# Mutations at the interface between a nanobody and a Novosphingobium monooxygenase

The target was the antibiotic biosynthesis monooxygenase from Novosphingobium.

Target sequence: MLLVIGHLRFPAGARAGVLAALAEITRETRAEPGCLFYDFAEDVLEPDCFRVSEGWRDAEALRGHWASAHMDRFRAAREALGMSERVVTLYETAGPTEI

Starting nanobody, numbered sequentially along the chain: QVQLQESGGGLVQAGGSLRLSCAASGSPVSNYFPTWYRQAPGKQREWVATMIFSGSVSYASSVEGRFTLSRDNAKNTVYLQMNSLKPEDTAVYYCNLINPDDYYWGQGTQVTVSS

Here is the predicted structure of the unmutated complex.
Amino acid sequence: MLLVIGHLRFPAGARAGVLAALAEITRETRAEPGCLFYDFAEDVLEPDCFRVSEGWRDAEALRGHWASAHMDRFRAAREALGMSERVVTLYETAGPTEI
Amino acid sequence: QVQLQESGGGLVQAGGSLRLSCAASGSPVSNYFPTWYRQAPGKQREWVATMIFSGSVSYASSVEGRFTLSRDNAKNTVYLQMNSLKPEDTAVYYCNLINPDDYYWGQGTQVTVSS
């Protein structure tokens, strides 16, 4: 199982467009067979910061996501919306343990 | 700006071995998931193997135990060692490098396995 954890930042004036783009990529990504979860959330203290959490079954699933048409559209959308920061980290895990 | 050059294909008898190479320029191969695909005439492109950033490798069930994907960061080259080849392995083999931002394909190299 692979985890992807990070955040994106956008200008305050782009918020409505950002929410629409994040909703679209979230809906399409959650429909991918190897997607375990795919979540965006606004940071409670930094309104221009959008946190992302992704779970992928394996490397083929994550590679398929990066090569998808909806990821191509999302890359174009985040450039047009003025994304100022992207910090994302990949973690290999043995899988979840409920706590 | 990344360029890939594949080599090592050819004609081999069943049970034989080949090593495919994918030499990259323009960026370190360690910045990507190196992947091999293959396509036989009249068939869809088939995933073969993928390496993640850590070097861990996943294989298609049809090749597991026979094929080994490896990376040499000093030579900026990815290898596919193919052992115990079968006529069913006959295909054009494509190297692919992918990460969150970009992806690149090689030109393909022909592997032909005769009985």

All structures and changes in binding described here were predicted by computation, and none was measured.

## Contacts along the target's A59–A67 stretch

The binder bearing I52→F and I98→L was predicted to engage the target far less tightly than the starting nanobody, which served as the working design. In CDR2, I52 had rested against target A59 and E92, while I98 in CDR3 had lain against the helical target residues R63, W66 and A67. The variant could not be placed reliably, so its contacts were unknown. A phenyl ring may have been too bulky at 52, although the different branching of leucine at 98 could also have contributed.

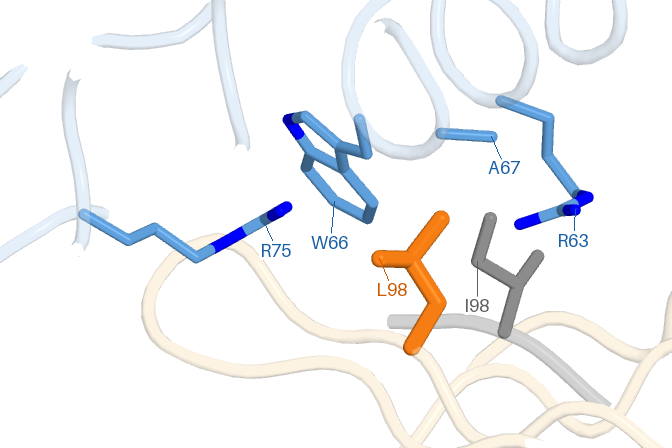
The I98→L mutation beside target R63, W66, A67 and R75, with the old side chain in gray, the new one in orange and target residues in blue. The close-ups each come from a single predicted structure, whose polar contacts are dashed; the text goes by what most predictions agree on, which may be fewer bonds.

In the F33→L and I98→T variant, the modelled interaction with the target was weakened. The CDR1 residue F33 had occupied a hydrophobic patch formed by target L62, W66 and L90. No dependable pose emerged for this design. Leucine offers less surface than a flat aromatic ring and may have covered the patch poorly, but its effect could not be separated from that of the threonine.

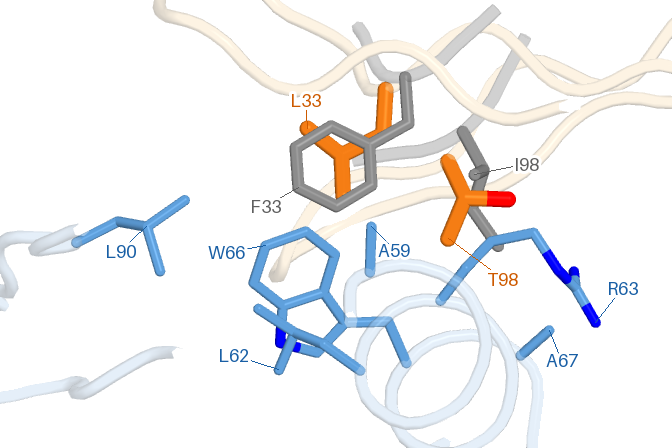
The I98→T and F33→L mutations with target A59, L62, R63, W66, A67 and L90.

Once T35→S and F53→L were made, the binder was expected to grip the target more loosely than the working design. T35 in CDR1 had touched target R63, and F53 in CDR2 had leaned on target W66. The new arrangement was uncertain, but both mutations trimmed nonpolar surface, removing a methyl group at 35 and an aromatic partner for the tryptophan at 53.

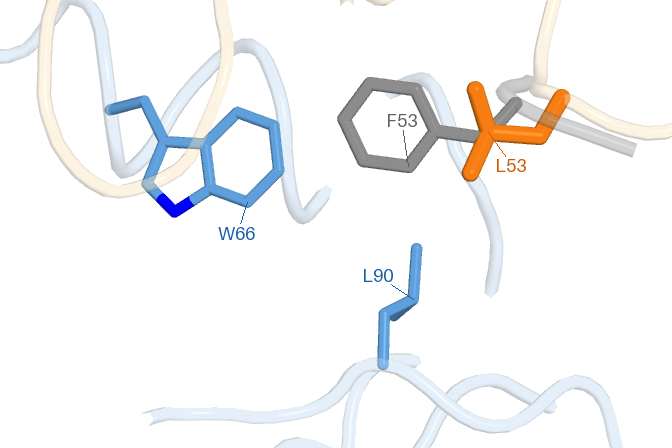
The F53→L mutation beside target W66 and L90.

The combination of T50→Y and F53→G was predicted to hurt binding. T50 in CDR2 had sat against target A59, where a tyrosine may have lacked room, and glycine left no side chain at 53 to meet target W66. Without a trustworthy model of the complex, both explanations remained inferences.

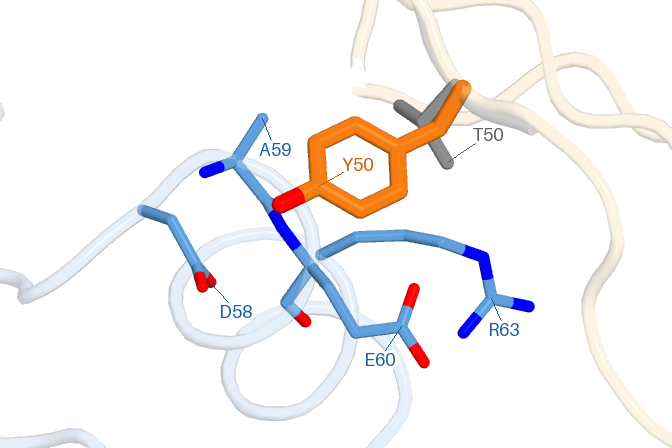
The T50→Y mutation, laid onto the earlier design's pose, with target D58, A59, E60 and R63.

## The CDR2 serine at 54 and the CDR3 loop

The binder bearing S54→R and I98→K was computed to engage the target much less tightly than the working design. S54 had formed a hydrogen bond with target E92, a strand residue, and the variant's own contacts could not be established. Arginine complements glutamate in charge but may have been too long to replace a serine there. Lysine at 98, meanwhile, would have brought a positive charge close to target R63.

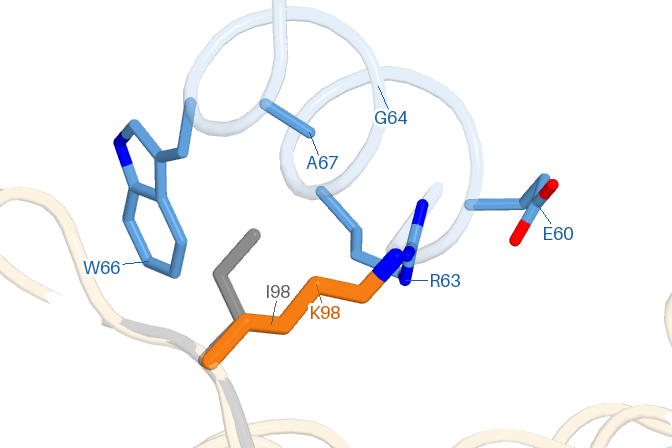
The I98→K mutation, laid onto the earlier design's pose, with target E60, R63, G64, W66 and A67.

In the S54→A and P100→Q variant, the predicted interaction was weakened. Alanine lacked the hydroxyl with which S54 had bonded to target E92. P100 in CDR3 had pressed against target W66 while its backbone accepted a hydrogen bond from target R75. The pose was unresolved, though a flexible glutamine might have preserved neither that ring contact nor the shape of the loop.

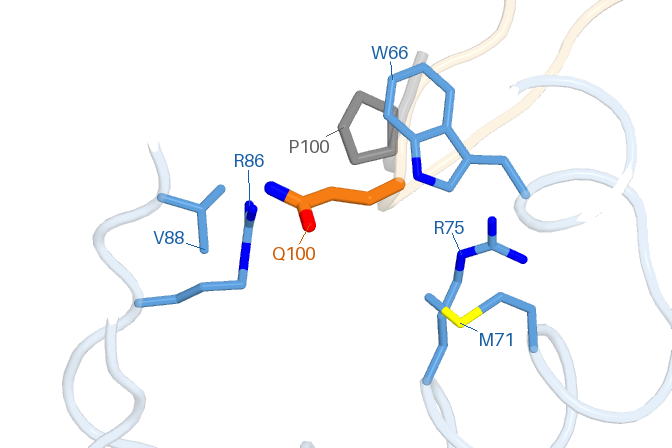
The P100→Q mutation with target W66, M71, R75, R86 and V88.

With F33→V and P100→N in place, the binder was expected to grip the target far more loosely than the working design. Both original rings had contacted target W66, and they were exchanged for a short branched side chain and a polar amide. No credible placement was obtained, but stripping hydrophobic cover from the tryptophan was a plausible cause.

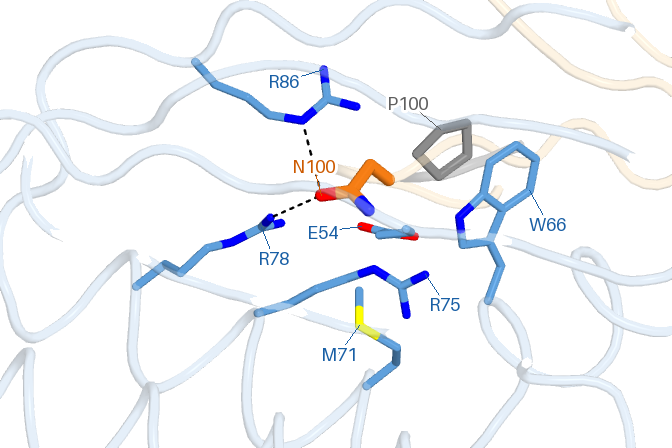
The P100→N mutation with target E54, W66, M71, R75, R78 and R86.

## The flanks at target E92 and R78

The I52→T and Y103→D pair was predicted to help binding greatly. Where I52 had offered only nonpolar contact to target A59 and E92, T52 lay against E92 and hydrogen-bonded to it. Nearby, binder S54 gained a backbone hydrogen bond to that glutamate, while binder S56 lost its bond to it. In CDR3, Y103 had only grazed target D72, and D103 only grazed target A67. A small hydroxyl side chain plausibly suited the carboxylate better than isoleucine or the earlier phenylalanine, although the aspartate may have shared in the gain. Both mutations entered the working design.

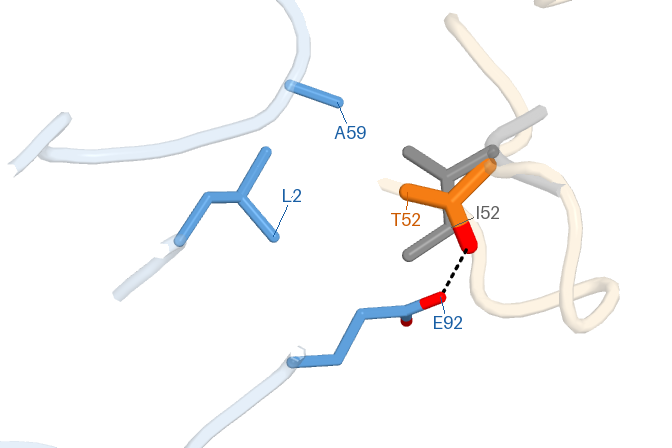
The I52→T mutation beside target L2, A59 and E92.

The binder bearing P34→A and D101→E was predicted to engage the target more tightly than this new working design. Position 34 in CDR1 made no persistent target contact before or after. D101 in CDR3, salt-bridged to target R78 at the start, had by this stage only brushed it, whereas E101 formed salt bridges with target R78 and R86. The extra methylene probably gave the carboxylate the reach it needed, though an indirect effect of A34 was not excluded. Binder Y37 and S56 also gained hydrogen bonds to target E60 and E92, respectively, while binder T35 drew away from target R63 and the backbone bond of binder S54 disappeared. Both mutations were carried forward.

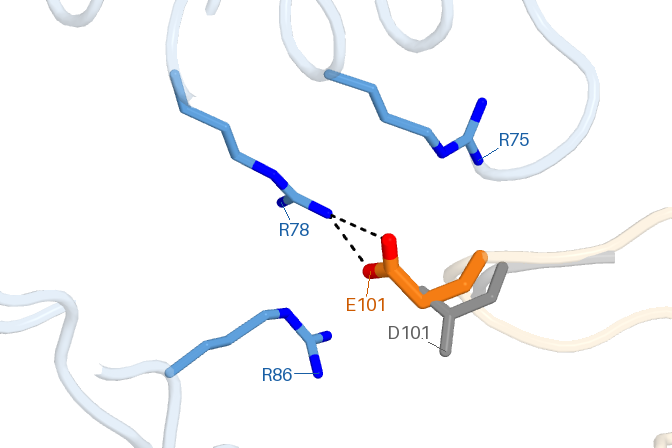
The D101→E mutation with target R75, R78 and R86.

## The surface around target W66

In the N99→Y and P100→I variant, the computed interaction was greatly weakened. N99 in CDR3 had made only glancing contact with target W66 and R75, but P100 had lain against target W66 and R86 and kept its backbone bond to target R75. The variant had no well-defined pose. Isoleucine retained hydrophobic character, so the constrained geometry of proline may have been what mattered, unless the bulky tyrosine was responsible.

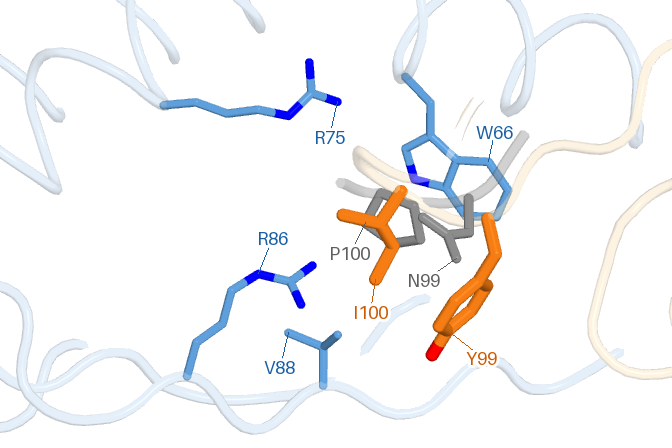
The P100→I and N99→Y mutations with target W66, R75, R86 and V88.

Once F33→S and E101→T were made, the binder was expected to hold the target much more loosely than the working design. F33 had by then been nestled among target L2, A59, L62, W66 and L90, a site that serine was too small and polar to fill. Neutral threonine could not reproduce the salt bridges of E101 with target R78 and R86. Either loss might have accounted for the result, but the complex could not be modelled with confidence.

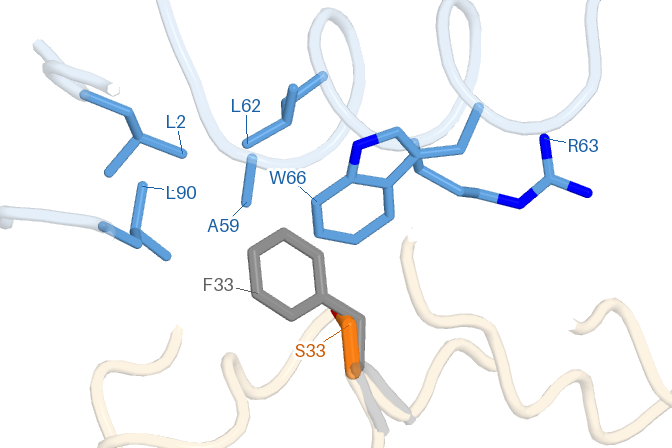
The F33→S mutation, laid onto the earlier design's pose, with target L2, A59, L62, R63, W66 and L90.

Together, F33→Y and F53→G were predicted to hurt binding severely. In the working design, both phenylalanines had contacted target W66 and L90. Tyrosine added a hydroxyl in largely nonpolar surroundings, and glycine removed the neighbouring ring altogether. The binder's position was again uncertain, leaving the share of each mutation unknown.

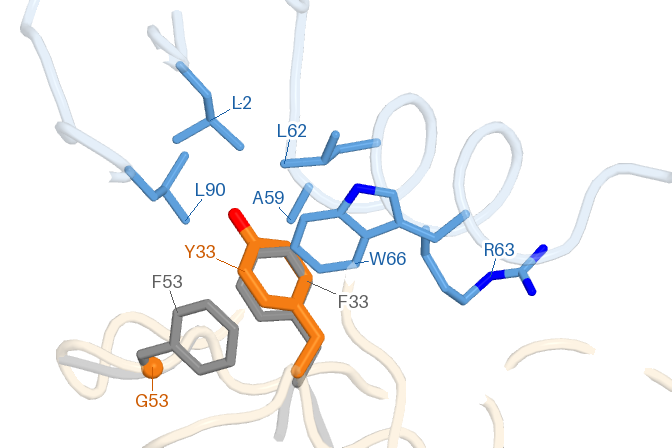
The F33→Y and F53→G mutations with target L2, A59, L62, R63, W66 and L90.

The binder bearing F33→L and S54→N was modelled as engaging the target far less tightly than the working design. L33 touched target R63 and W66 but no longer reached target L2, A59, L62 or L90. N54 kept the hydrogen bond to target E92 and also rested against it, and binder W105 came into contact with target R63. Because the polar link at 54 survived, the vacated hydrophobic patch was the likelier cause.

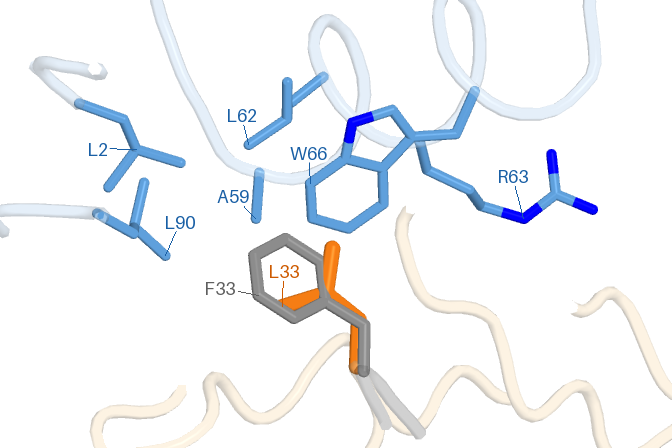
The F33→L mutation with target L2, A59, L62, R63, W66 and L90.

In the T35→V and P100→R variant, the predicted interaction was sharply weakened. T35 had been only marginally in contact with target E60 and R63, and valine kept its shape while removing its hydroxyl. Arginine at 100 replaced the ring that had met target W66 and introduced a positive charge near target R75 and R86. Repulsion may therefore have compounded the loss of proline, although no reliable pose was available to show it.

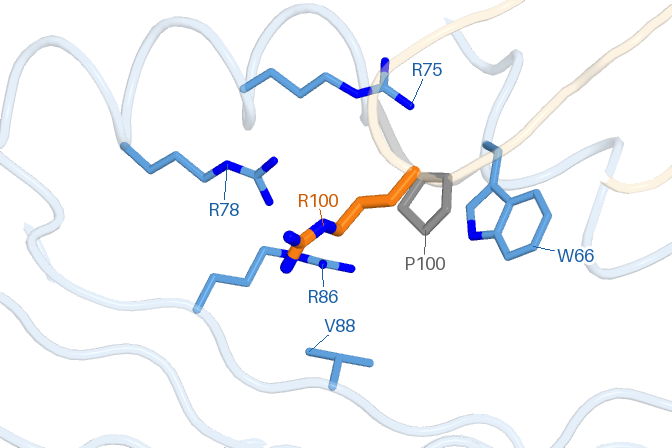
The P100→R mutation, laid onto the earlier design's pose, with target W66, R75, R78, R86 and V88.

## The edge at target A59 and E92

With T50→P and S56→A introduced, the binder was expected to grip the target more loosely than the working design. T50 had skimmed target A59 and E60, and P50 skimmed A59 alone. In CDR2, A56 remained at the fringe of target E92 but could not form the serine's hydrogen bond, although binder S54 regained its backbone bond to that residue. The missing hydroxyl may have mattered, as may backbone strain from the proline.

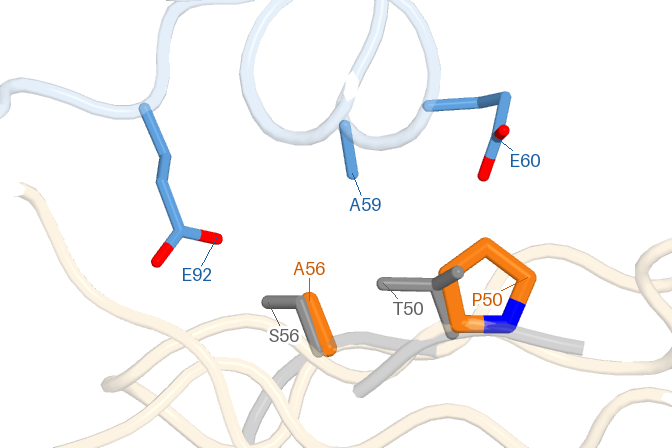
The T50→P and S56→A mutations with target A59, E60 and E92.

The F33→Y and S56→K pair was predicted to hurt binding substantially. Y33 stayed against target A59, W66 and L90 but lost target L2 and L62. Despite its complementary charge, K56 did not take over the bond to target E92 and made no lasting target contact. Binder T52 also lost its hold on that glutamate, and binder Y37 its hydrogen bond to target E60. These wider losses suggested that the binder had shifted, though either mutation could have displaced it.

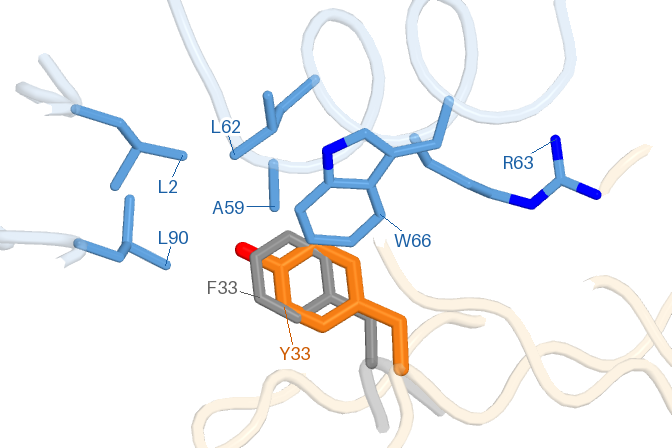
The F33→Y mutation with target L2, A59, L62, R63, W66 and L90.

## The helix at target R63

The binder bearing N31→R and I98→N was predicted to engage the target more tightly than the working design. Neither residue at CDR1 position 31 contacted the target consistently. I98 had rested on target R63, W66 and A67, whereas N98 lay against R63 and hydrogen-bonded to its backbone. Binder D103 gained a salt bridge with the same arginine and binder T35 returned to it, while binder Y37 lost its bond to target E60. Since designs with leucine, threonine or lysine at 98 had fared worse, the particular geometry of the amide may have mattered more than polarity alone, though R31 could have contributed indirectly. Both mutations were retained.

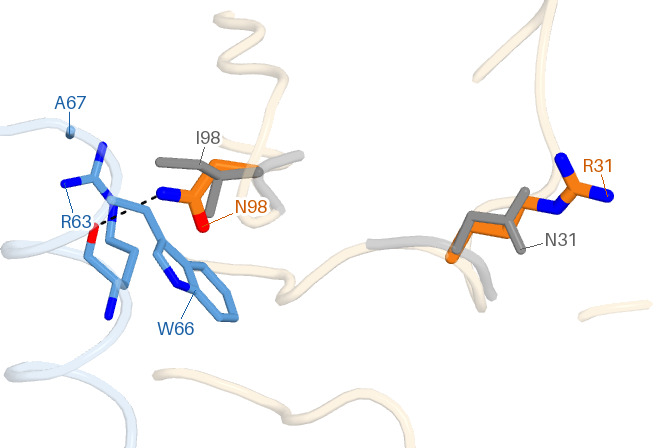
The I98→N and N31→R mutations with target R63, W66 and A67.

## The interface as a whole

The best design carried N31→R, P34→A, I52→T, I98→N, D101→E and Y103→D. It was predicted to bind far better than the starting nanobody, and its interface was modelled with confidence.

Final sequence: QVQLQESGGGLVQAGGSLRLSCAASGSPVSRYFATWYRQAPGKQREWVATMTFSGSVSYASSVEGRFTLSRDNAKNTVYLQMNSLKPEDTAVYYCNLNNPEDDYWGQGTQVTVSS

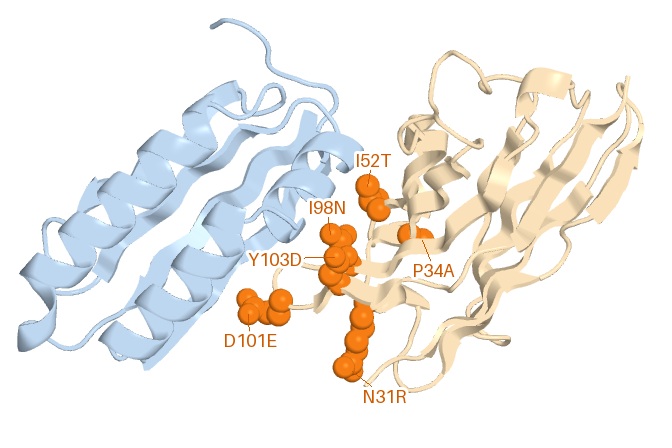
The whole final complex, with the target in pale blue, the binder in pale orange and the side chains that differ from the start as orange spheres.

Because mutations were always made in pairs, preferences at single positions remained inferences. The predictions favored a hydrophobic centre, with binder F33 filling the patch around target L2, L62, W66 and L90, and binder F53 and P100 also covering W66. Every design that replaced one of these rings was predicted to bind more weakly, even when phenylalanine became tyrosine.

Around that centre, the predictions favored polar side chains of suitable length. Target E92 was best served by the small hydroxyl residues T52, S54 and S56 of the binder, and target R78 and R86 by a glutamate at binder position 101. Target R63 was held through hydrogen bonds from binder Y37, N96 and N98 and a salt bridge from binder D103, with binder T35 alongside. The predictions argued against bulky aromatics at binder positions 50 and 52, long basic side chains at 54 and 56, and positive charge at 98 or 100, where the binder faced the target's arginines.